Designing a minibinder against the transcriptional regulator CtsR

The target was CtsR: MILMATMTDIIEKFIKDLMEEDNSIQIQRNELANLFSCAPSQINYVLTTRFTIDRGYYIESKKGGGGYVQIEKIRKSKDGHIRELLNEKIGSQISYKKAKELLEGLKESDLINERELKLILYAIDDKSLCMPIYELKEKVRSNILKNIIIGLFSIEE

The starting design was a minibinder of 63 residues: SRERWERKQQKIRAAIIAMHQLYVDQQRAEAEANGDEELLQRKLEEAQARFDRRLAEIAEEFA

The binder's first helix lay along a hydrophobic patch on CtsR formed by Met7, Ile10, Phe14, Leu18, Leu35 and Phe36, with acidic Asp17, Glu21 and Asp22 at one end. Its second helix reached the target's Leu35. Every structure and outcome here came from prediction, with nothing measured in an assay.

(1) The first variant, p.Ala15Pro + p.Met19Arg + p.Leu22Gln + p.Asp25Glu, replaced binder residues that touched the target's Met4, Thr6, Met7, Ile10, Phe14 and Phe36. Computed binding went down sharply, and no reliable complex emerged. Proline can break a helix, and polar side chains suit an oily patch poorly, so several causes were plausible.

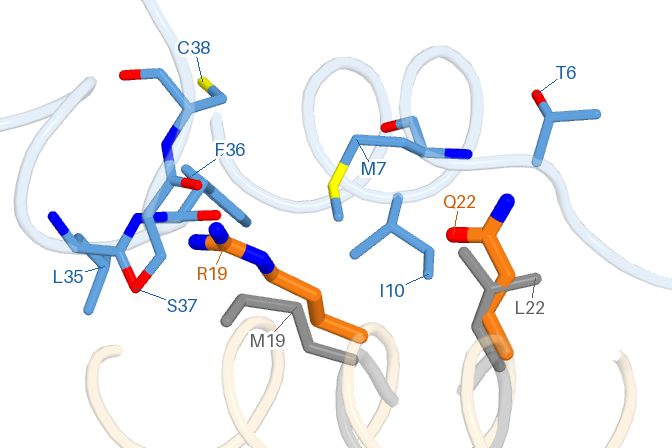
Mutations p.Met19Arg + p.Leu22Gln are overlaid on the earlier pose near target Met7, Ile10 and Phe36, with old side chains gray, new ones orange and target residues blue. Dashes in these pictures mark polar contacts in a single prediction; the text goes by what most predictions agree on, which may be fewer bonds.

(2) In p.Ile12Arg + p.Ile16Gly + p.Ala18Arg + p.Leu22Met, the original residues rested against the target's Phe14, Leu35, Ile10, Thr6 and Met7. Against the starting design, computed binding fell steeply, leaving the pose uncertain. Two arginines facing nonpolar surface may have been costly.

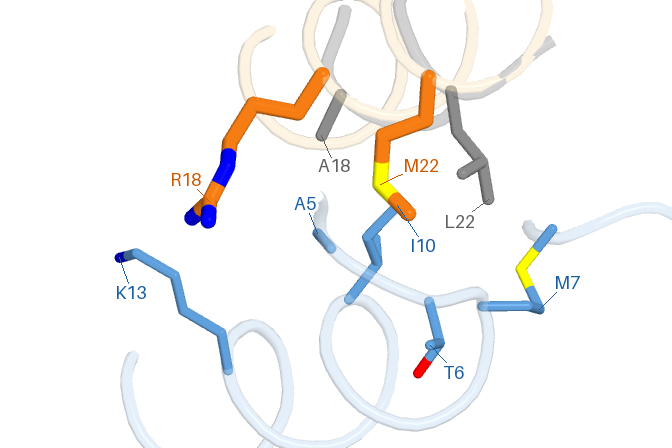
Mutations p.Leu22Met + p.Ala18Arg are overlaid on the earlier pose near target Thr6, Met7 and Ile10.

(3) Next came p.Arg7His + p.Leu22Phe + p.Arg54Gln. The binder's Arg7 had formed a salt bridge with target Glu21, its Leu22 met Thr6, Met7 and Ile10, and its Arg54 met Leu35. Computed binding went far down, without a dependable pose. Histidine, shorter and mostly neutral, probably could not keep the bridge.

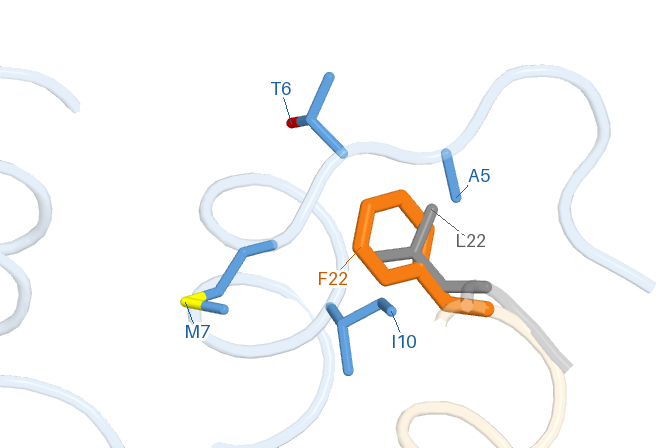
Mutation p.Leu22Phe is shown beside target Thr6, Met7 and Ile10.

(4) The pair p.Ile12Leu + p.Ile16Val altered the side chains lying on target Phe14 and Leu35. A large drop in computed binding followed, and the binder could not be placed reliably. Both mutations preserved hydrophobicity, and the contacts offered no clear explanation.

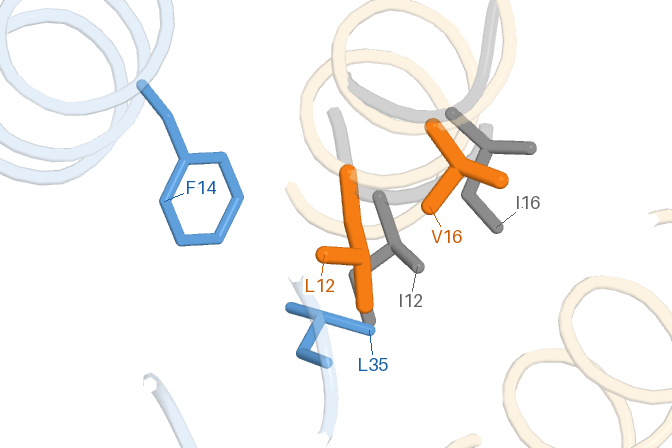
Mutations p.Ile12Leu + p.Ile16Val appear with target Phe14 and Leu35.

(5) With p.Arg7Ser + p.Ile12Met + p.Ala15Lys + p.Ile16Arg, the changes fell on residues touching target Glu21, Phe14, Phe36 and Leu35. Computed binding plunged, and the pose was unresolved. The variant probably gave up a useful charge pair while pushing new charges against hydrophobic residues.

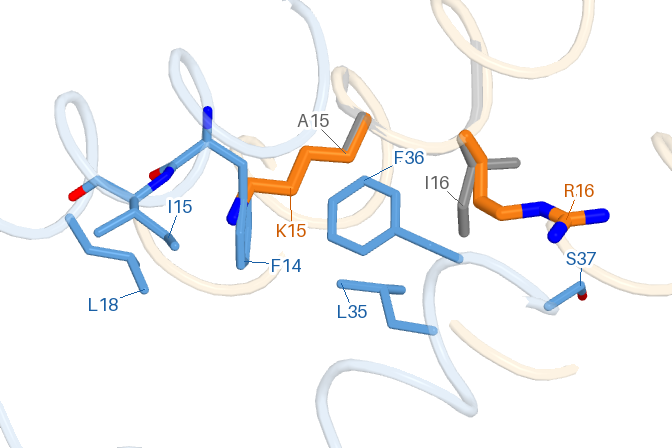
Mutations p.Ala15Lys + p.Ile16Arg are overlaid on the earlier pose near target Phe14, Leu35 and Phe36.

(6) Variant p.Arg4Tyr + p.Ala15Phe + p.Met19Ile + p.Leu22Phe changed the arginine paired with target Asp22 and three residues on the hydrophobic patch. Computed binding went down heavily, with no trustworthy arrangement. A ring may not have fitted where the binder's small Ala15 faced target Phe14 and Phe36.

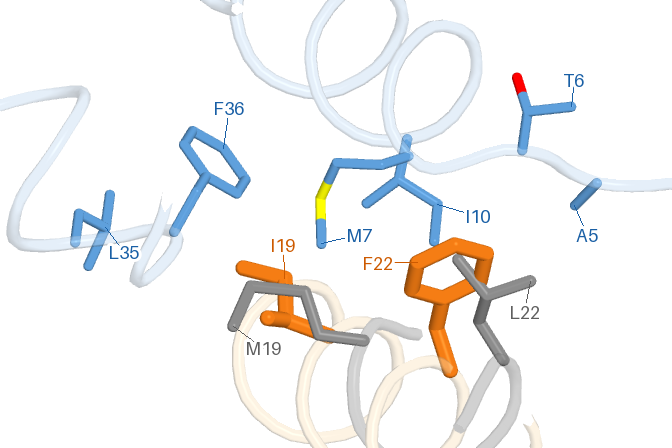
Mutations p.Leu22Phe + p.Met19Ile are drawn with target Met7, Ile10 and Phe36.

(7) In p.Arg4Glu + p.Ala15Lys + p.Met19Phe + p.Asp25Glu, the old residues contacted target Asp22, Met4 and the patch around Phe36. The result was far lower computed binding and no settled pose. Glutamate could have repelled Asp22, and the larger side chains could have crowded the patch.

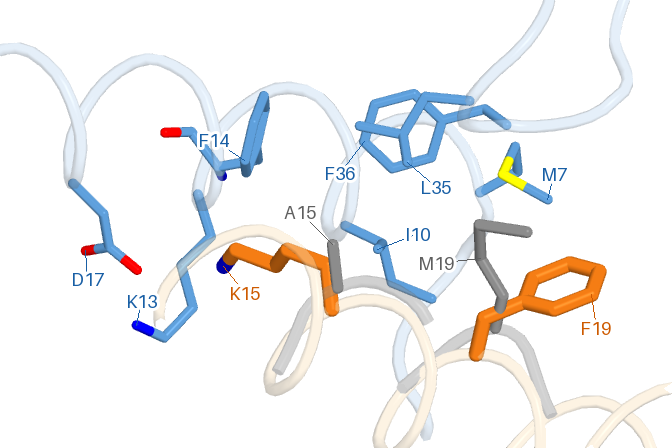
Mutations p.Met19Phe + p.Ala15Lys are overlaid on the earlier pose near target Ile10, Phe14 and Phe36.

(8) The mutations p.Arg7Leu + p.Arg54Ser replaced the arginines touching target Glu21 and Leu35. Computed binding dropped a long way, and the docking became uncertain. Leucine cannot form a salt bridge, and serine may have been too short to reach Leu35.

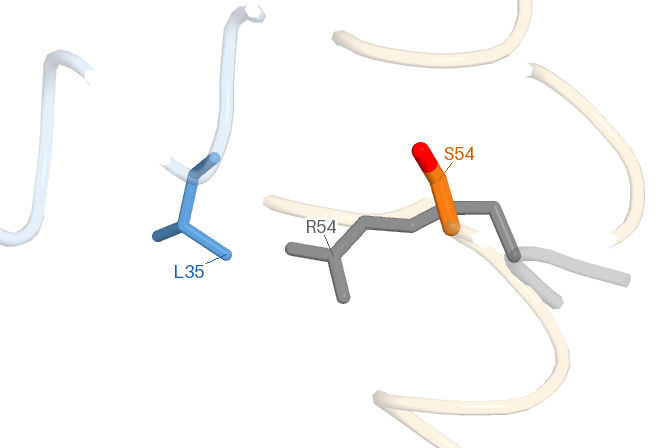
Mutation p.Arg54Ser is shown next to target Leu35.

(9) Then p.Ala15Gly + p.Arg54Lys changed the alanine against target Phe14 and Phe36 and the arginine against Leu35. Computed binding went up, and this variant became the running best. The binder's Gly15 only grazed the target, but Lys54 lay on Leu35 and hydrogen-bonded to Ser37 and the backbone of Asn34 and Leu35. Binder Arg4 also gained a bridge to Glu21, and Ile12 reached Leu35. The new hydrogen bonds, a closer fit allowed by glycine, or both may have helped.

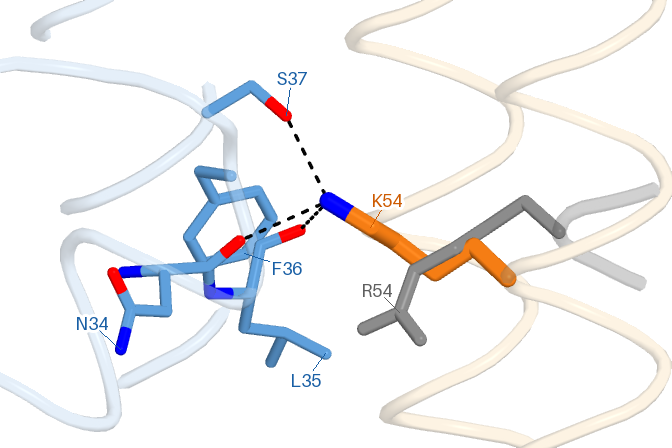
Mutation p.Arg54Lys appears with target Asn34, Leu35 and Ser37.

(10) On that background, p.Arg7Val + p.Ile12Leu + p.Ala18His + p.Lys54Arg altered contacts with target Glu21, Phe14, Ile10 and the Asn34 to Ser37 stretch. Computed binding went down steeply, with no credible pose. Losing the salt bridge, disturbing the lysine's hydrogen bonds or crowding Ile10 could each have contributed.

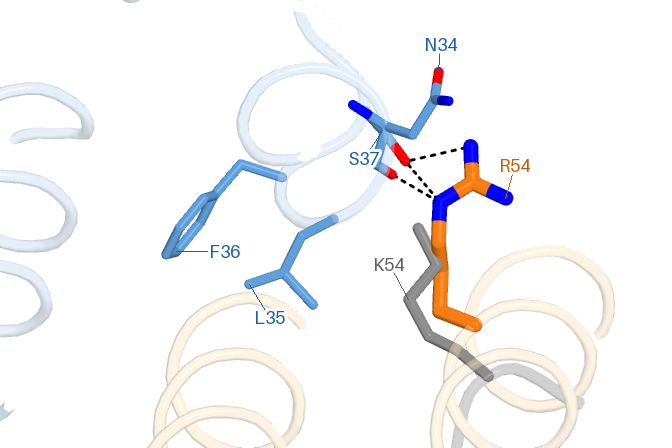
Mutation p.Lys54Arg is drawn beside target Asn34, Leu35 and Ser37.

(11) In p.Arg4Ala + p.Ala18Val, the arginine had bridged to target Glu21 and Asp22, and the alanine had touched Ile10. Computed binding sank far below the running best, and the placement was unreliable. Alanine could not supply those bridges, and branched valine may have fitted poorly against Ile10.

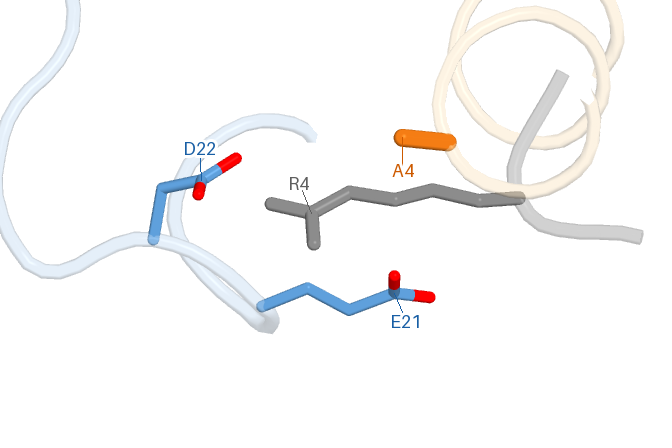
Mutation p.Arg4Ala is overlaid on the earlier pose near target Glu21 and Asp22.

(12) Variant p.Arg4Tyr + p.Met19Leu + p.Leu22Val + p.Asp25Gln revisited residues touching the acidic end, the hydrophobic patch and, faintly, target Met4. Computed binding fell greatly, and no firm pose remained. Besides the lost charge, leucine may have lacked the reach of binder Met19, which had spanned target Met7, Ile10, Ile11 and Phe36.

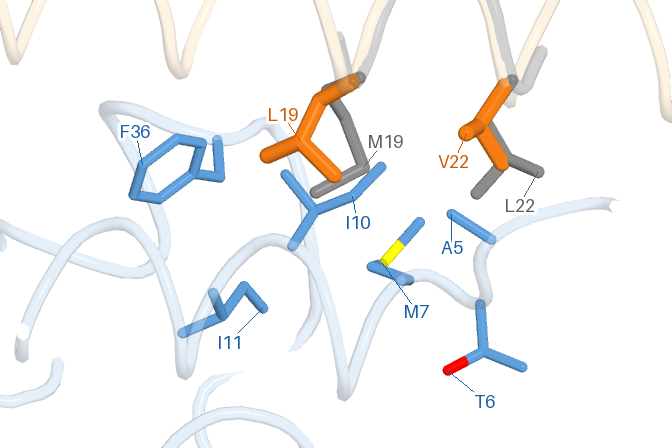
Mutations p.Met19Leu + p.Leu22Val are shown with target Met7, Ile10, Ile11 and Phe36.

(13) Of the residues changed in p.Ile16Val + p.Arg28Val + p.Asn34Thr, only the binder's Ile16 had a steady contact, with target Leu35. Computed binding rose, making this the running best. Val16 kept that contact and the other two stayed clear of the target, so the contacts did not explain the gain. Valine had also appeared here in variant 4, suggesting that the accompanying residues mattered.

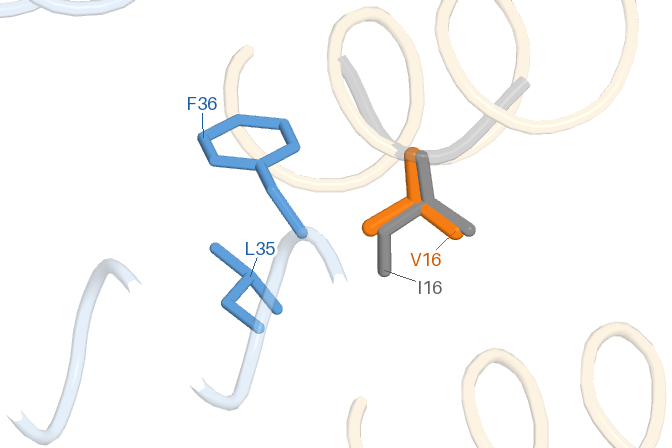
Mutation p.Ile16Val appears beside target Leu35 and Phe36.

(14) The pair p.Arg7Glu + p.Leu22Ile changed the partner of target Glu21 and the leucine on Thr6, Met7 and Ile10. Down went computed binding, by a wide margin and without a reliable pose. Placing one acid opposite another was a likely cause, though isoleucine's share was unknown.

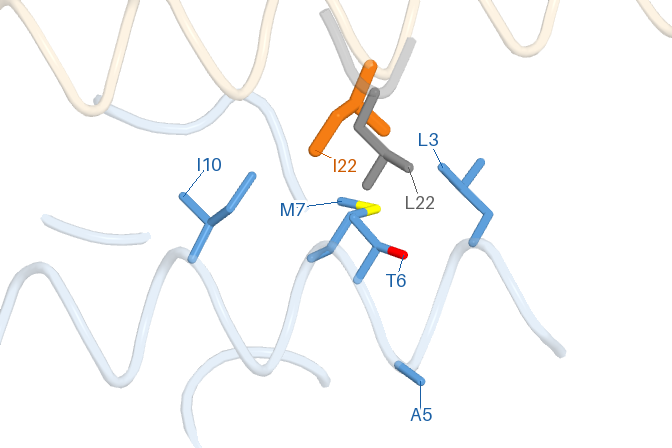
Mutation p.Leu22Ile is drawn with target Thr6, Met7 and Ile10.

(15) Next was p.Lys8Arg + p.Lys11Ala + p.Leu22Phe. Binder Lys8 had brushed target Leu18, Lys11 had touched Asp17 and Leu18 and bridged to Glu20 and Glu21, and Leu22 had met Thr6, Met7 and Ile10. Computed binding held about level, and the running best stayed. Arg8 and Ala11 made only faint contacts, and binder Arg4 lost its bridge to Glu21. Phe22 kept leucine's partners, while binder Tyr23 gained contact with Met7 and hydrogen bonds to the backbone of Phe36 and Ser37, perhaps offsetting the losses.

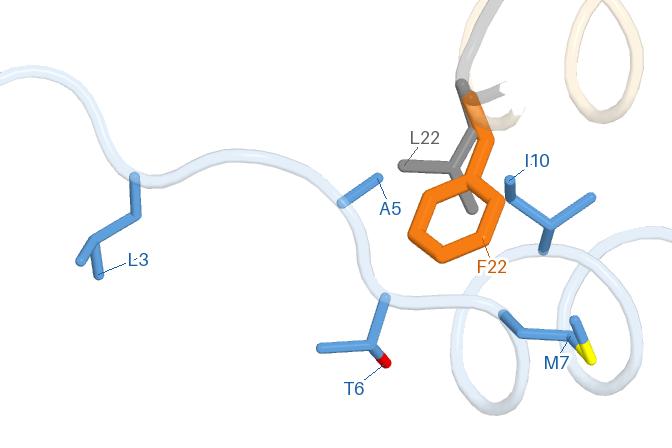
Mutation p.Leu22Phe is shown against target Thr6, Met7 and Ile10.

(16) In p.Trp5Arg + p.Gln9Arg + p.Ile12Tyr + p.Ala33Arg, only binder Ile12 had steadily touched the target, at Phe14 and Leu35. Computed binding went up, and the mutations were kept. Tyr12 retained both partners and added Leu18, while binder Lys54 regained packing against Leu35. The broader ring plausibly covered more of the patch. The new arginines made no steady contacts, though their charge might have helped near an acidic site.

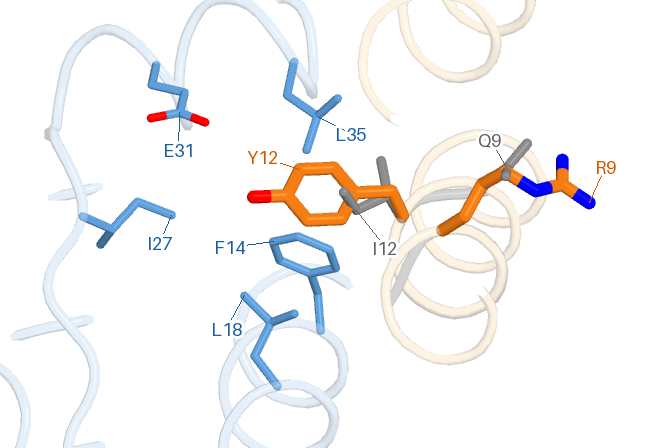
Mutations p.Ile12Tyr + p.Gln9Arg appear with target Phe14, Leu18 and Leu35.

The best design combined variants 9, 13 and 16, with a confidently predicted interface and computed binding far above the start: SRERRERKRQKYRAGVIAMHQLYVDQQVAEAERTGDEELLQRKLEEAQARFDRKLAEIAEEFA

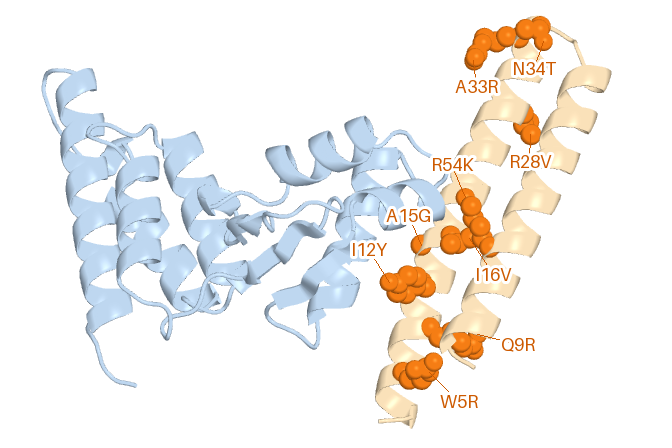
The final complex shows the target in pale blue, the binder in pale orange and side chains that differ from the start as orange spheres.

For CtsR, the predictions favored a hydrophobic stripe along the binder's first helix: Tyr12 over target Phe14, Leu18 and Leu35, Val16 on Leu35, flexible Met19 across Met7, Ile10, Ile11 and Phe36, and Leu22 near Thr6, where phenylalanine was tolerated in one combination. They favored small residues at binder positions 15 and 18, Arg4 and Arg7 opposite target Asp22 and Glu21, and Lys54 hydrogen-bonding to the target's Leu35 backbone and Ser37. Binder Lys11 also paired with the acidic end, but appeared replaceable alongside other changes.

The predictions disfavored variants that removed Arg4 or Arg7, replaced Met19, enlarged positions 15 or 18, or put charge or proline into the hydrophobic stripe. Because mutations always came in groups, these preferences remain inferences about each position.